Student: How does a binder grip a surface where lysines and glutamates, which are costly to strip of water, surround a few nonpolar side chains? My site is on a bacterial flavin reductase like domain-containing protein, and my binder is a nanobody.

Target: MLDEKAKKTMLRKIPHGLYICGVKDGENLNGFTVSWLMQSSFEPPLVVNCVKKDSGSHEMLKKNGVFSISFLEEGQKDLAAKFFKPQSRVGNKFEDVEFYEGEKTGCPIIKDSLGYVECQVVGSVEKGDHTVYVGEVISAGIHREGKALNLESTGWQYGG

Starting nanobody: EVQLQASGGGLVQAGGSLRLSCAASGSIYRPVIMAWYRQSPGKERELVAKSIAKYRYYADSVKGRFTISNDAAKNTVDLQMNSLKPEDTAVYYCNAYVRGSSSPRRRFYDVWGQGTQVTVSS

Computed backbone of the complex, before any changes:
Amino acid sequence: MLDEKAKKTMLRKIPHGLYICGVKDGENLNGFTVSWLMQSSFEPPLVVNCVKKDSGSHEMLKKNGVFSISFLEEGQKDLAAKFFKPQSRVGNKFEDVEFYEGEKTGCPIIKDSLGYVECQVVGSVEKGDHTVYVGEVISAGIHREGKALNLESTGWQYGG
Amino acid sequence: EVQLQASGGGLVQAGGSLRLSCAASGSIYRPVIMAWYRQSPGKERELVAKSIAKYRYYADSVKGRFTISNDAAKNTVDLQMNSLKPEDTAVYYCNAYVRGSSSPRRRFYDVWGQGTQVTVSS
Repeated sequence: MLDEKAKKTMLRKIPHGLYICGVKDGENLNGFTVSWLMQSSFEPPLVVNCVKKDSGSHEMLKKNGVFSISFLEEGQKDLAAKFFKPQSRVGNKFEDVEFYEGEKTGCPIIKDSLGYVECQVVGSVEKGDHTVYVGEVISAGIHREGKALNLESTGWQYGG
Repeated sequence: EVQLQASGGGLVQAGGSLRLSCAASGSIYRPVIMAWYRQSPGKERELVAKSIAKYRYYADSVKGRFTISNDAAKNTVDLQMNSLKPEDTAVYYCNAYVRGSSSPRRRFYDVWGQGTQVTVSS
């Protein structure tokens, strides 16, 4: 029998960051917060990005096979929270948060962040309530130096 | 070193069609991004079409008339240009964003082809 309390407790021990995933479909640009991101290869440089199903942003990513990741800095808890719900663009902003389109993918990159990667999908697994996307890093940039935002430092929970 | 060769340009009447091809010379390559740019006299080079993964971009001035595609048999990236207008007159350049071989500092780099002239008469 699966011990549900033990499962929940142990899965919540997995350390996570907080990031903004950007996706694009023509003029439609979406940004949303992700936490289940990890590097999975040096050569080629790969990341694993787990994206919740049953969202418009998931369908845009699945359709076009490109995404961006903006790396949030310690202290940016409120910025991360703004992207828990779908965000519509107005010009070059999501609400009051400025972005620019990545040179290689066109996916939105949050200007007020440590930096970014742009990815193309090279594989996926649809076996649960999140799709596991494997993205090859094809472009990257640094905006500033700083300490990465950790999920644990916010007091929020996502897992278990 | 990979070099790109654009071909298929020429003189065509307005309303006509042309198909441009972009082929690599030298070693085999697998580009991550293929793009077509154009440059008219006195203007800056502009992006016309771009292909990355399943995503296809077209400039507003060419949407519905131009199509970027891969020809797997020839290992080329083509630009089909239909309903051509005098405003489409330009030198067309292909660009590829390619994976470098085992060079330690640069994983990806841009390669540019020499241009091919497209002239659309009234």

Tutor: Generally, by covering the nonpolar spots while giving polar groups a partner. Every structure and binding effect here is a computed estimate that experiments would have to confirm. Numbering runs sequentially along each chain, with no antibody scheme. Each design is compared with the parent sequence, the best so far.

Student: Does predicted binding get better or worse with Val32Ile and Ile52Asn?

Tutor: Much worse, most likely. In the parent sequence, Val32 in CDR1 rests on the target's Ile138, and Ile52 in CDR2 on its Val66 and Thr105. The variant has no reliable pose. Losing nonpolar cover at 52 may matter, but the two substitutions cannot be separated here.

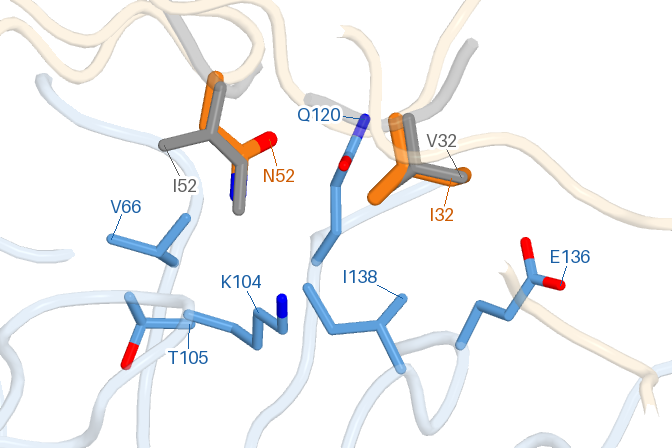
Ile52Asn and Val32Ile near target Val66, Thr105 and Ile138, with old side chains gray, new ones orange and target residues blue. These views use one predicted model apiece and draw its polar contacts as dashes; some don't hold up in repeat predictions, and the text doesn't count them.

Student: I'm deciding whether to order Ile52Leu with Ala53Ser. Does it bind better or worse?

Tutor: Worse; predicted binding drops, and the pose is uncertain. Leucine branches differently from isoleucine and may sit less well on the target's Val66 and Thr105. Serine adds a hydroxyl where Ala53 lies against the target's Gly65. Either could be responsible.

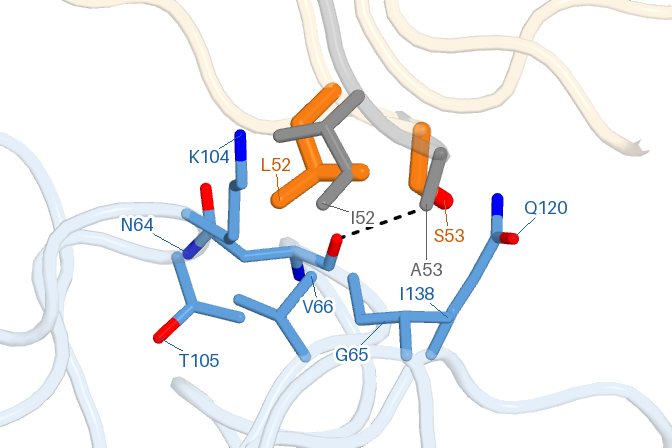
Ile52Leu and Ala53Ser near target Gly65, Val66 and Thr105.

Student: Is it a worse binder after Val32Ile, Arg107Asn and Phe108Ile?

Tutor: No, it is predicted to bind better, and becomes the parent sequence. The longer Ile32 keeps the target's Ile138 and reaches Gln120. In CDR3, Ile108 touches Ile138 as phenylalanine does, while Asn107 gives up a salt bridge to the target's Glu43. Elsewhere, binder Arg30 pairs with target Glu136, and binder Arg99 adds packing on Pro45 and a hydrogen bond to the Val137 backbone. The loops may seat better, though no single substitution can take the credit.

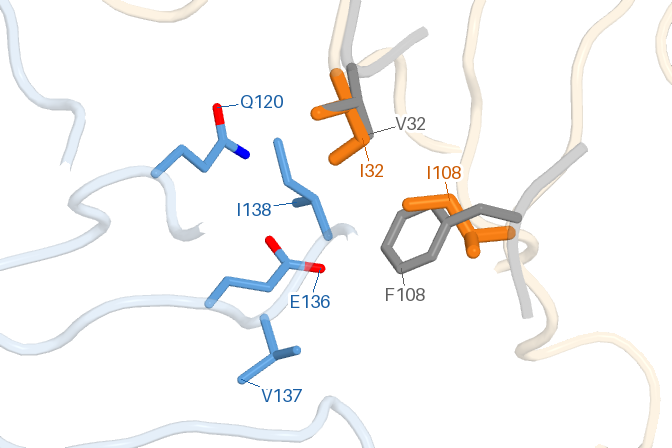
Val32Ile and Phe108Ile near target Gln120, Glu136 and Ile138.

Student: In a word or two, what do Ile32Val, Ile52Ser and Tyr55Trp do to predicted binding?

Tutor: Steep decline. No dependable pose emerges. The binder's side chains shrink at 32, beside the target's Gln120 and Ile138, and at 52, over Val66 and Thr105. Meanwhile, a larger ring replaces Tyr55 against the target's Lys24 and Asn64. Lost packing and crowding are both plausible.

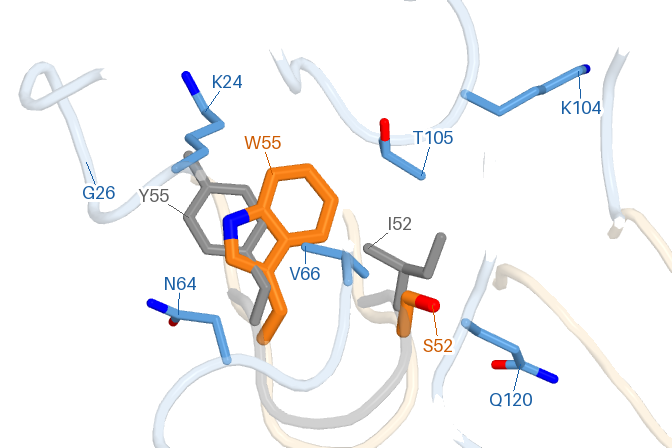
Tyr55Trp and Ile52Ser, overlaid on the parent's pose, near target Lys24, Asn64, Val66 and Thr105.

Student: Does binding get better or worse with Ile52Asn alone?

Tutor: Much worse, by the prediction, again with no trustworthy pose. Asparagine is close to isoleucine in size but polar, so this parent sequence seems to depend on nonpolar contact with the target's Val66 and Thr105.

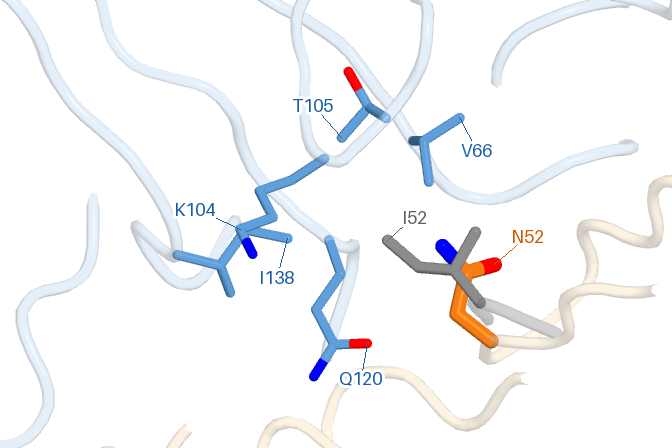
Ile52Asn, overlaid on the parent's pose, near target Val66 and Thr105.

Student: Suppose I order Ile52His, Lys54Tyr and Arg99Thr together. Better or worse?

Tutor: Worse; predicted binding falls sharply, and the binder finds no convincing placement. Besides altering 52, this replaces Lys54, which lies along the target's Lys63 and Asn64 and bonds to Asn64 backbone to backbone. Threonine also cannot reproduce Arg99's salt bridge to the target's Glu136. The blame could fall anywhere among the three.

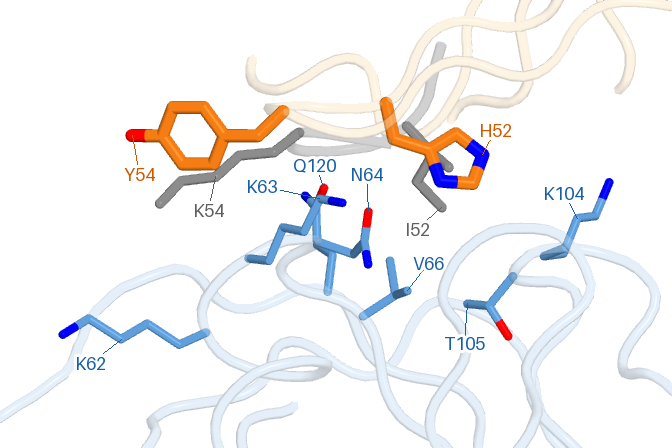
Ile52His and Lys54Tyr, overlaid on the parent's pose, near target Lys63, Asn64, Val66 and Thr105.

Student: Is it a worse binder after Pro31Val and Tyr55Gln?

Tutor: No, modelled binding is better, and both substitutions are carried forward. Neither proline nor valine at 31 makes steady contact. Gln55 stays against the target's Asn64 but leaves Lys24. Binder Tyr29 now meets target Pro44, while binder Arg30 and Ala53 engage Gln120. In exchange, binder Lys50 loses its hydrogen bond to the target's Lys104 backbone, and binder Arg106 its packing and salt bridge with Glu43. Removing proline might let CDR1 resettle, or the slimmer glutamine might fit better.

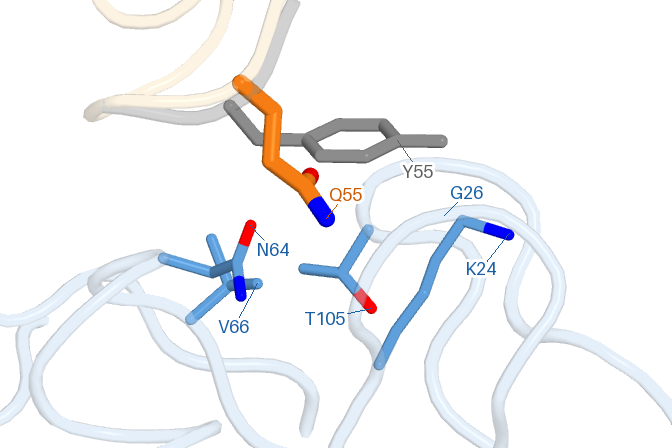
Tyr55Gln near target Lys24 and Asn64.

Student: Briefly, what is the predicted consequence of Tyr29Leu with Ala53Trp?

Tutor: Major decline. The pose becomes unreliable. Ala53 fits against the target's Gly65 and Gln120, where tryptophan may be too large, and leucine removes the ring resting on the target's Pro44. Their shares are unknown.

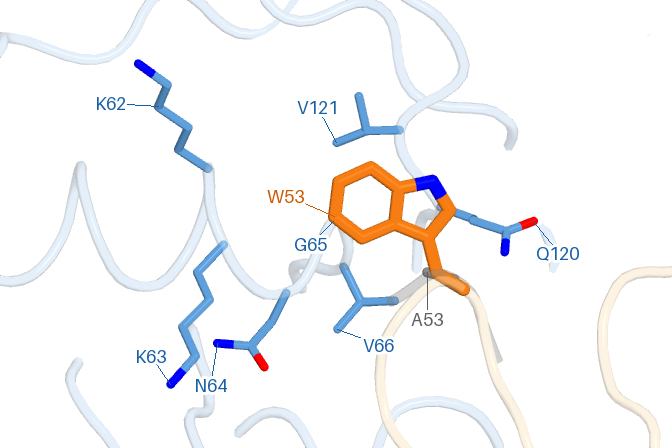
Ala53Trp near target Gly65 and Gln120.

Student: Does binding get better or worse with Arg99Tyr?

Tutor: Far worse, most likely. Arginine packs against the target's Pro45 and Glu136, pairs with the Glu136 charge and hydrogen-bonds to the Val137 backbone. Tyrosine keeps only the Glu136 packing. Binder Lys50 regains its bond to target Lys104, but binder Tyr29, Lys54 and Arg106 each lose a contact. A long, positive side chain appears to anchor this region.

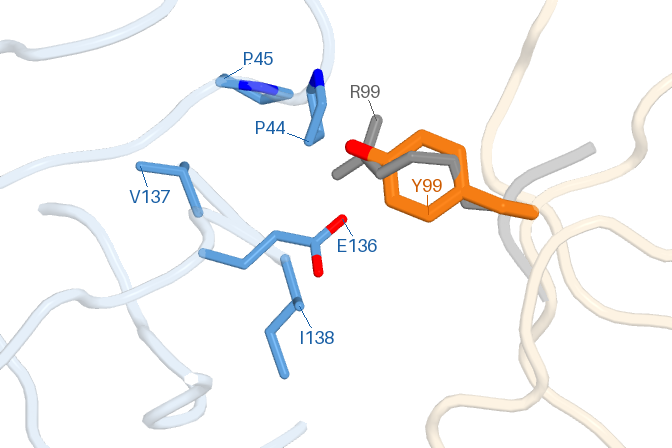
Arg99Tyr near target Pro45, Glu136 and Val137.

Student: If I order Tyr29Lys, should I expect better or worse binding?

Tutor: Worse; predicted binding drops heavily. Aromatic rings stack well on proline, and lysine makes no lasting contact in place of tyrosine's on the target's Pro44. Binder Arg99 also leaves Pro45, and binder Lys54 and Arg106 lose hydrogen bonds. A new salt bridge from binder Lys63 to target Glu27 apparently cannot compensate.

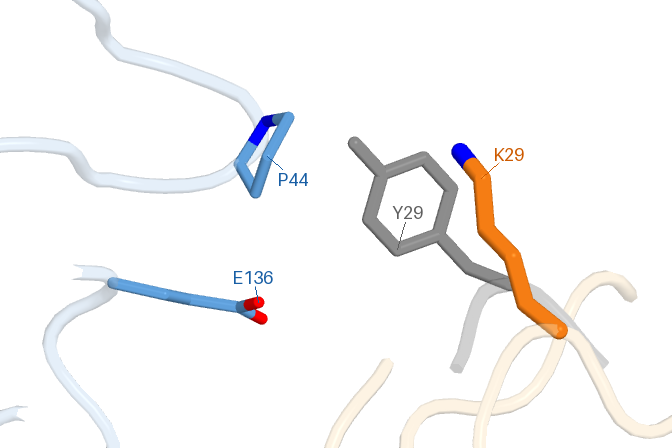
Tyr29Lys near target Pro44 and Glu136.

Student: Is it a worse binder after Arg99Tyr with Arg106His?

Tutor: Yes, it is expected to bind far worse. Here Tyr99 hydrogen-bonds to the target's Glu136 and Val137 backbone, yet still lacks the salt bridge and Pro45 packing. His106 keeps only part of arginine's hydrogen bonding to the target's Glu43, and binder Tyr29 leaves Pro44. Since Arg99Tyr also does badly alone, neutral hydrogen bonds seem a poor replacement for arginine there.

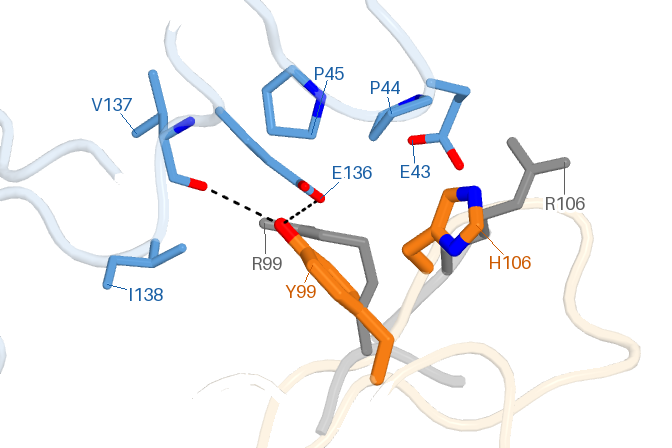
Arg99Tyr and Arg106His near target Glu43, Pro45, Glu136 and Val137.

Student: Sum up the predicted effect of Lys50His with Tyr97Trp.

Tutor: Severe decline. No credible pose is found. Lys50 only grazes the target's Lys104, whereas Tyr97 packs against Lys104 and Ile138 and hydrogen-bonds to the Ile138 backbone. Tryptophan's extra bulk and missing hydroxyl make it the likelier cause, but it is not isolated.

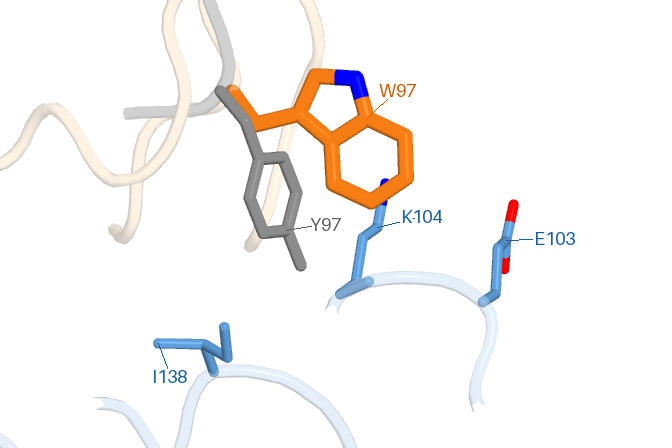
Tyr97Trp, overlaid on the parent's pose, near target Lys104 and Ile138.

Student: Does binding get better or worse with Arg106Leu?

Tutor: Better, most likely, and this becomes the parent sequence. Arg106 has only hydrogen bonds involving backbone atoms with the target's Glu43, and no salt bridge. Leucine trades those for packing on Glu43 and Pro44. Covering the proline ring and the glutamate's carbons seems worth more than an unpaired charge.

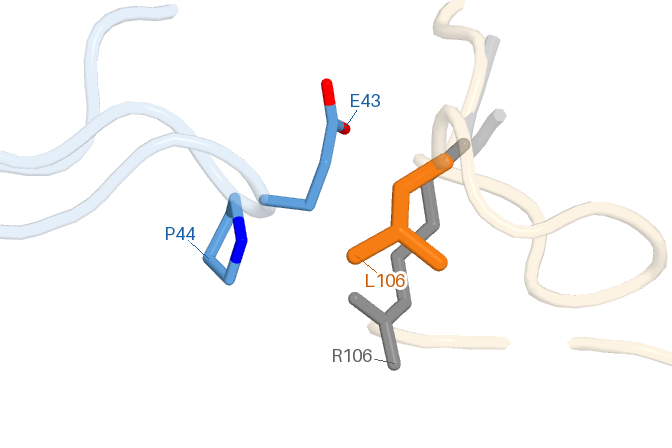
Arg106Leu near target Glu43 and Pro44.

Student: What if I order Ile52Asn on this parent sequence? Better or worse?

Tutor: Neither; predicted binding is about the same, and Ile52 stays. Asparagine gives up the packing on the target's Val66 and Thr105 but hydrogen-bonds to its Gln120 and Lys104 backbone. The binder's Ile32 backbone also bonds to Gln120, while its Ile33 leaves Lys104. Perhaps the firmer surrounding interface now holds the amide where it can find partners, so the earlier penalty depends on context.

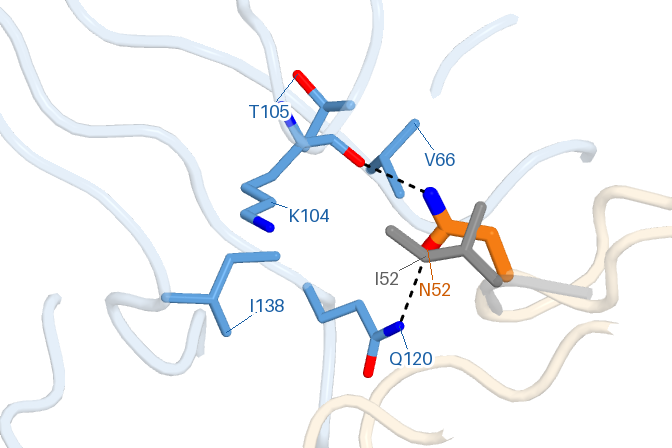
Ile52Asn near target Val66, Lys104, Thr105 and Gln120.

Student: Is it a worse binder after Asn107Gly?

Tutor: Yes, it is predicted to bind worse. Neither residue touches the target steadily, so direct contacts do not explain it. However, binder Leu106 loses the target's Glu43 and Pro44, and binder Arg30 its hydrogen bond to Gln120. Glycine's flexibility may loosen CDR3.

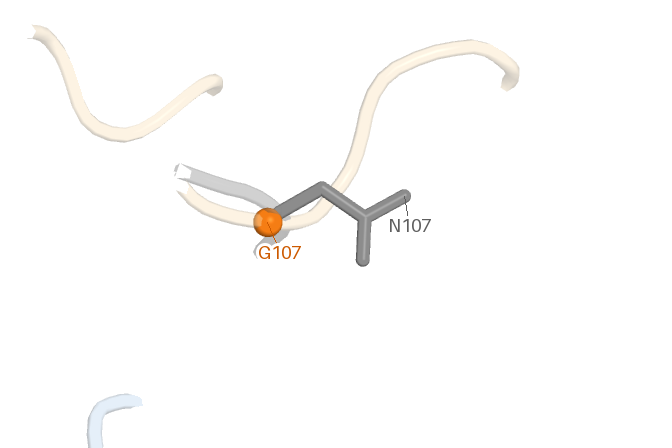
Asn107Gly, with no target residue close enough to be drawn.

Student: Which design is best overall?

Tutor: The one carrying Pro31Val, Val32Ile, Tyr55Gln, Arg106Leu, Arg107Asn and Phe108Ile. It is predicted to bind far better than the starting nanobody, with a confidently modelled interface.

Final nanobody: EVQLQASGGGLVQAGGSLRLSCAASGSIYRVIIMAWYRQSPGKERELVAKSIAKQRYYADSVKGRFTISNDAAKNTVDLQMNSLKPEDTAVYYCNAYVRGSSSPRLNIYDVWGQGTQVTVSS

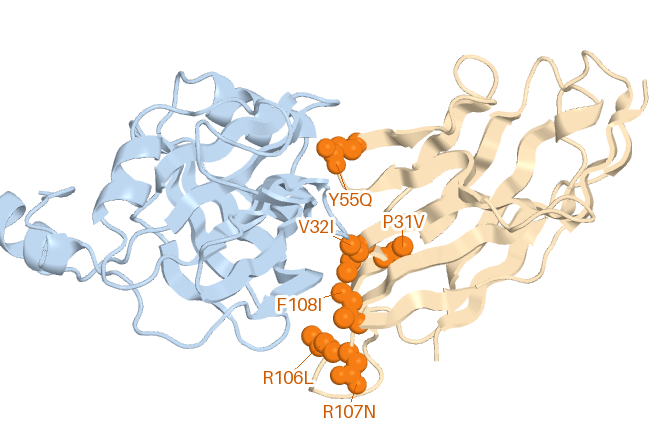
The final complex, with the target pale blue, the binder pale orange and side chains that differ from the start as orange spheres.

Student: So what does this target want from a binder?

Tutor: The predictions favor nonpolar cover with well-placed charges. On the binder, that means Tyr29 and Leu106 over the target's Pro44, isoleucines at 32 and 108 against Ile138, and Tyr97 between Lys104 and the Ile138 backbone. Arginine at 99 pairs with the target's Glu136, as does Arg30. In CDR2, Ile52 is the safest choice over the target's Val66 and Thr105, with a small Ala53 against Gly65, and Lys54 and Gln55 along Asn64.

The predictions argue against tyrosine at 99, lysine at 29 and glycine at 107. Tryptophan at 53, 55 or 97 is suspect, though each appears only alongside other substitutions. Asparagine at 52 is tolerated only in the design where it finds hydrogen-bond partners, and brings no predicted gain even there.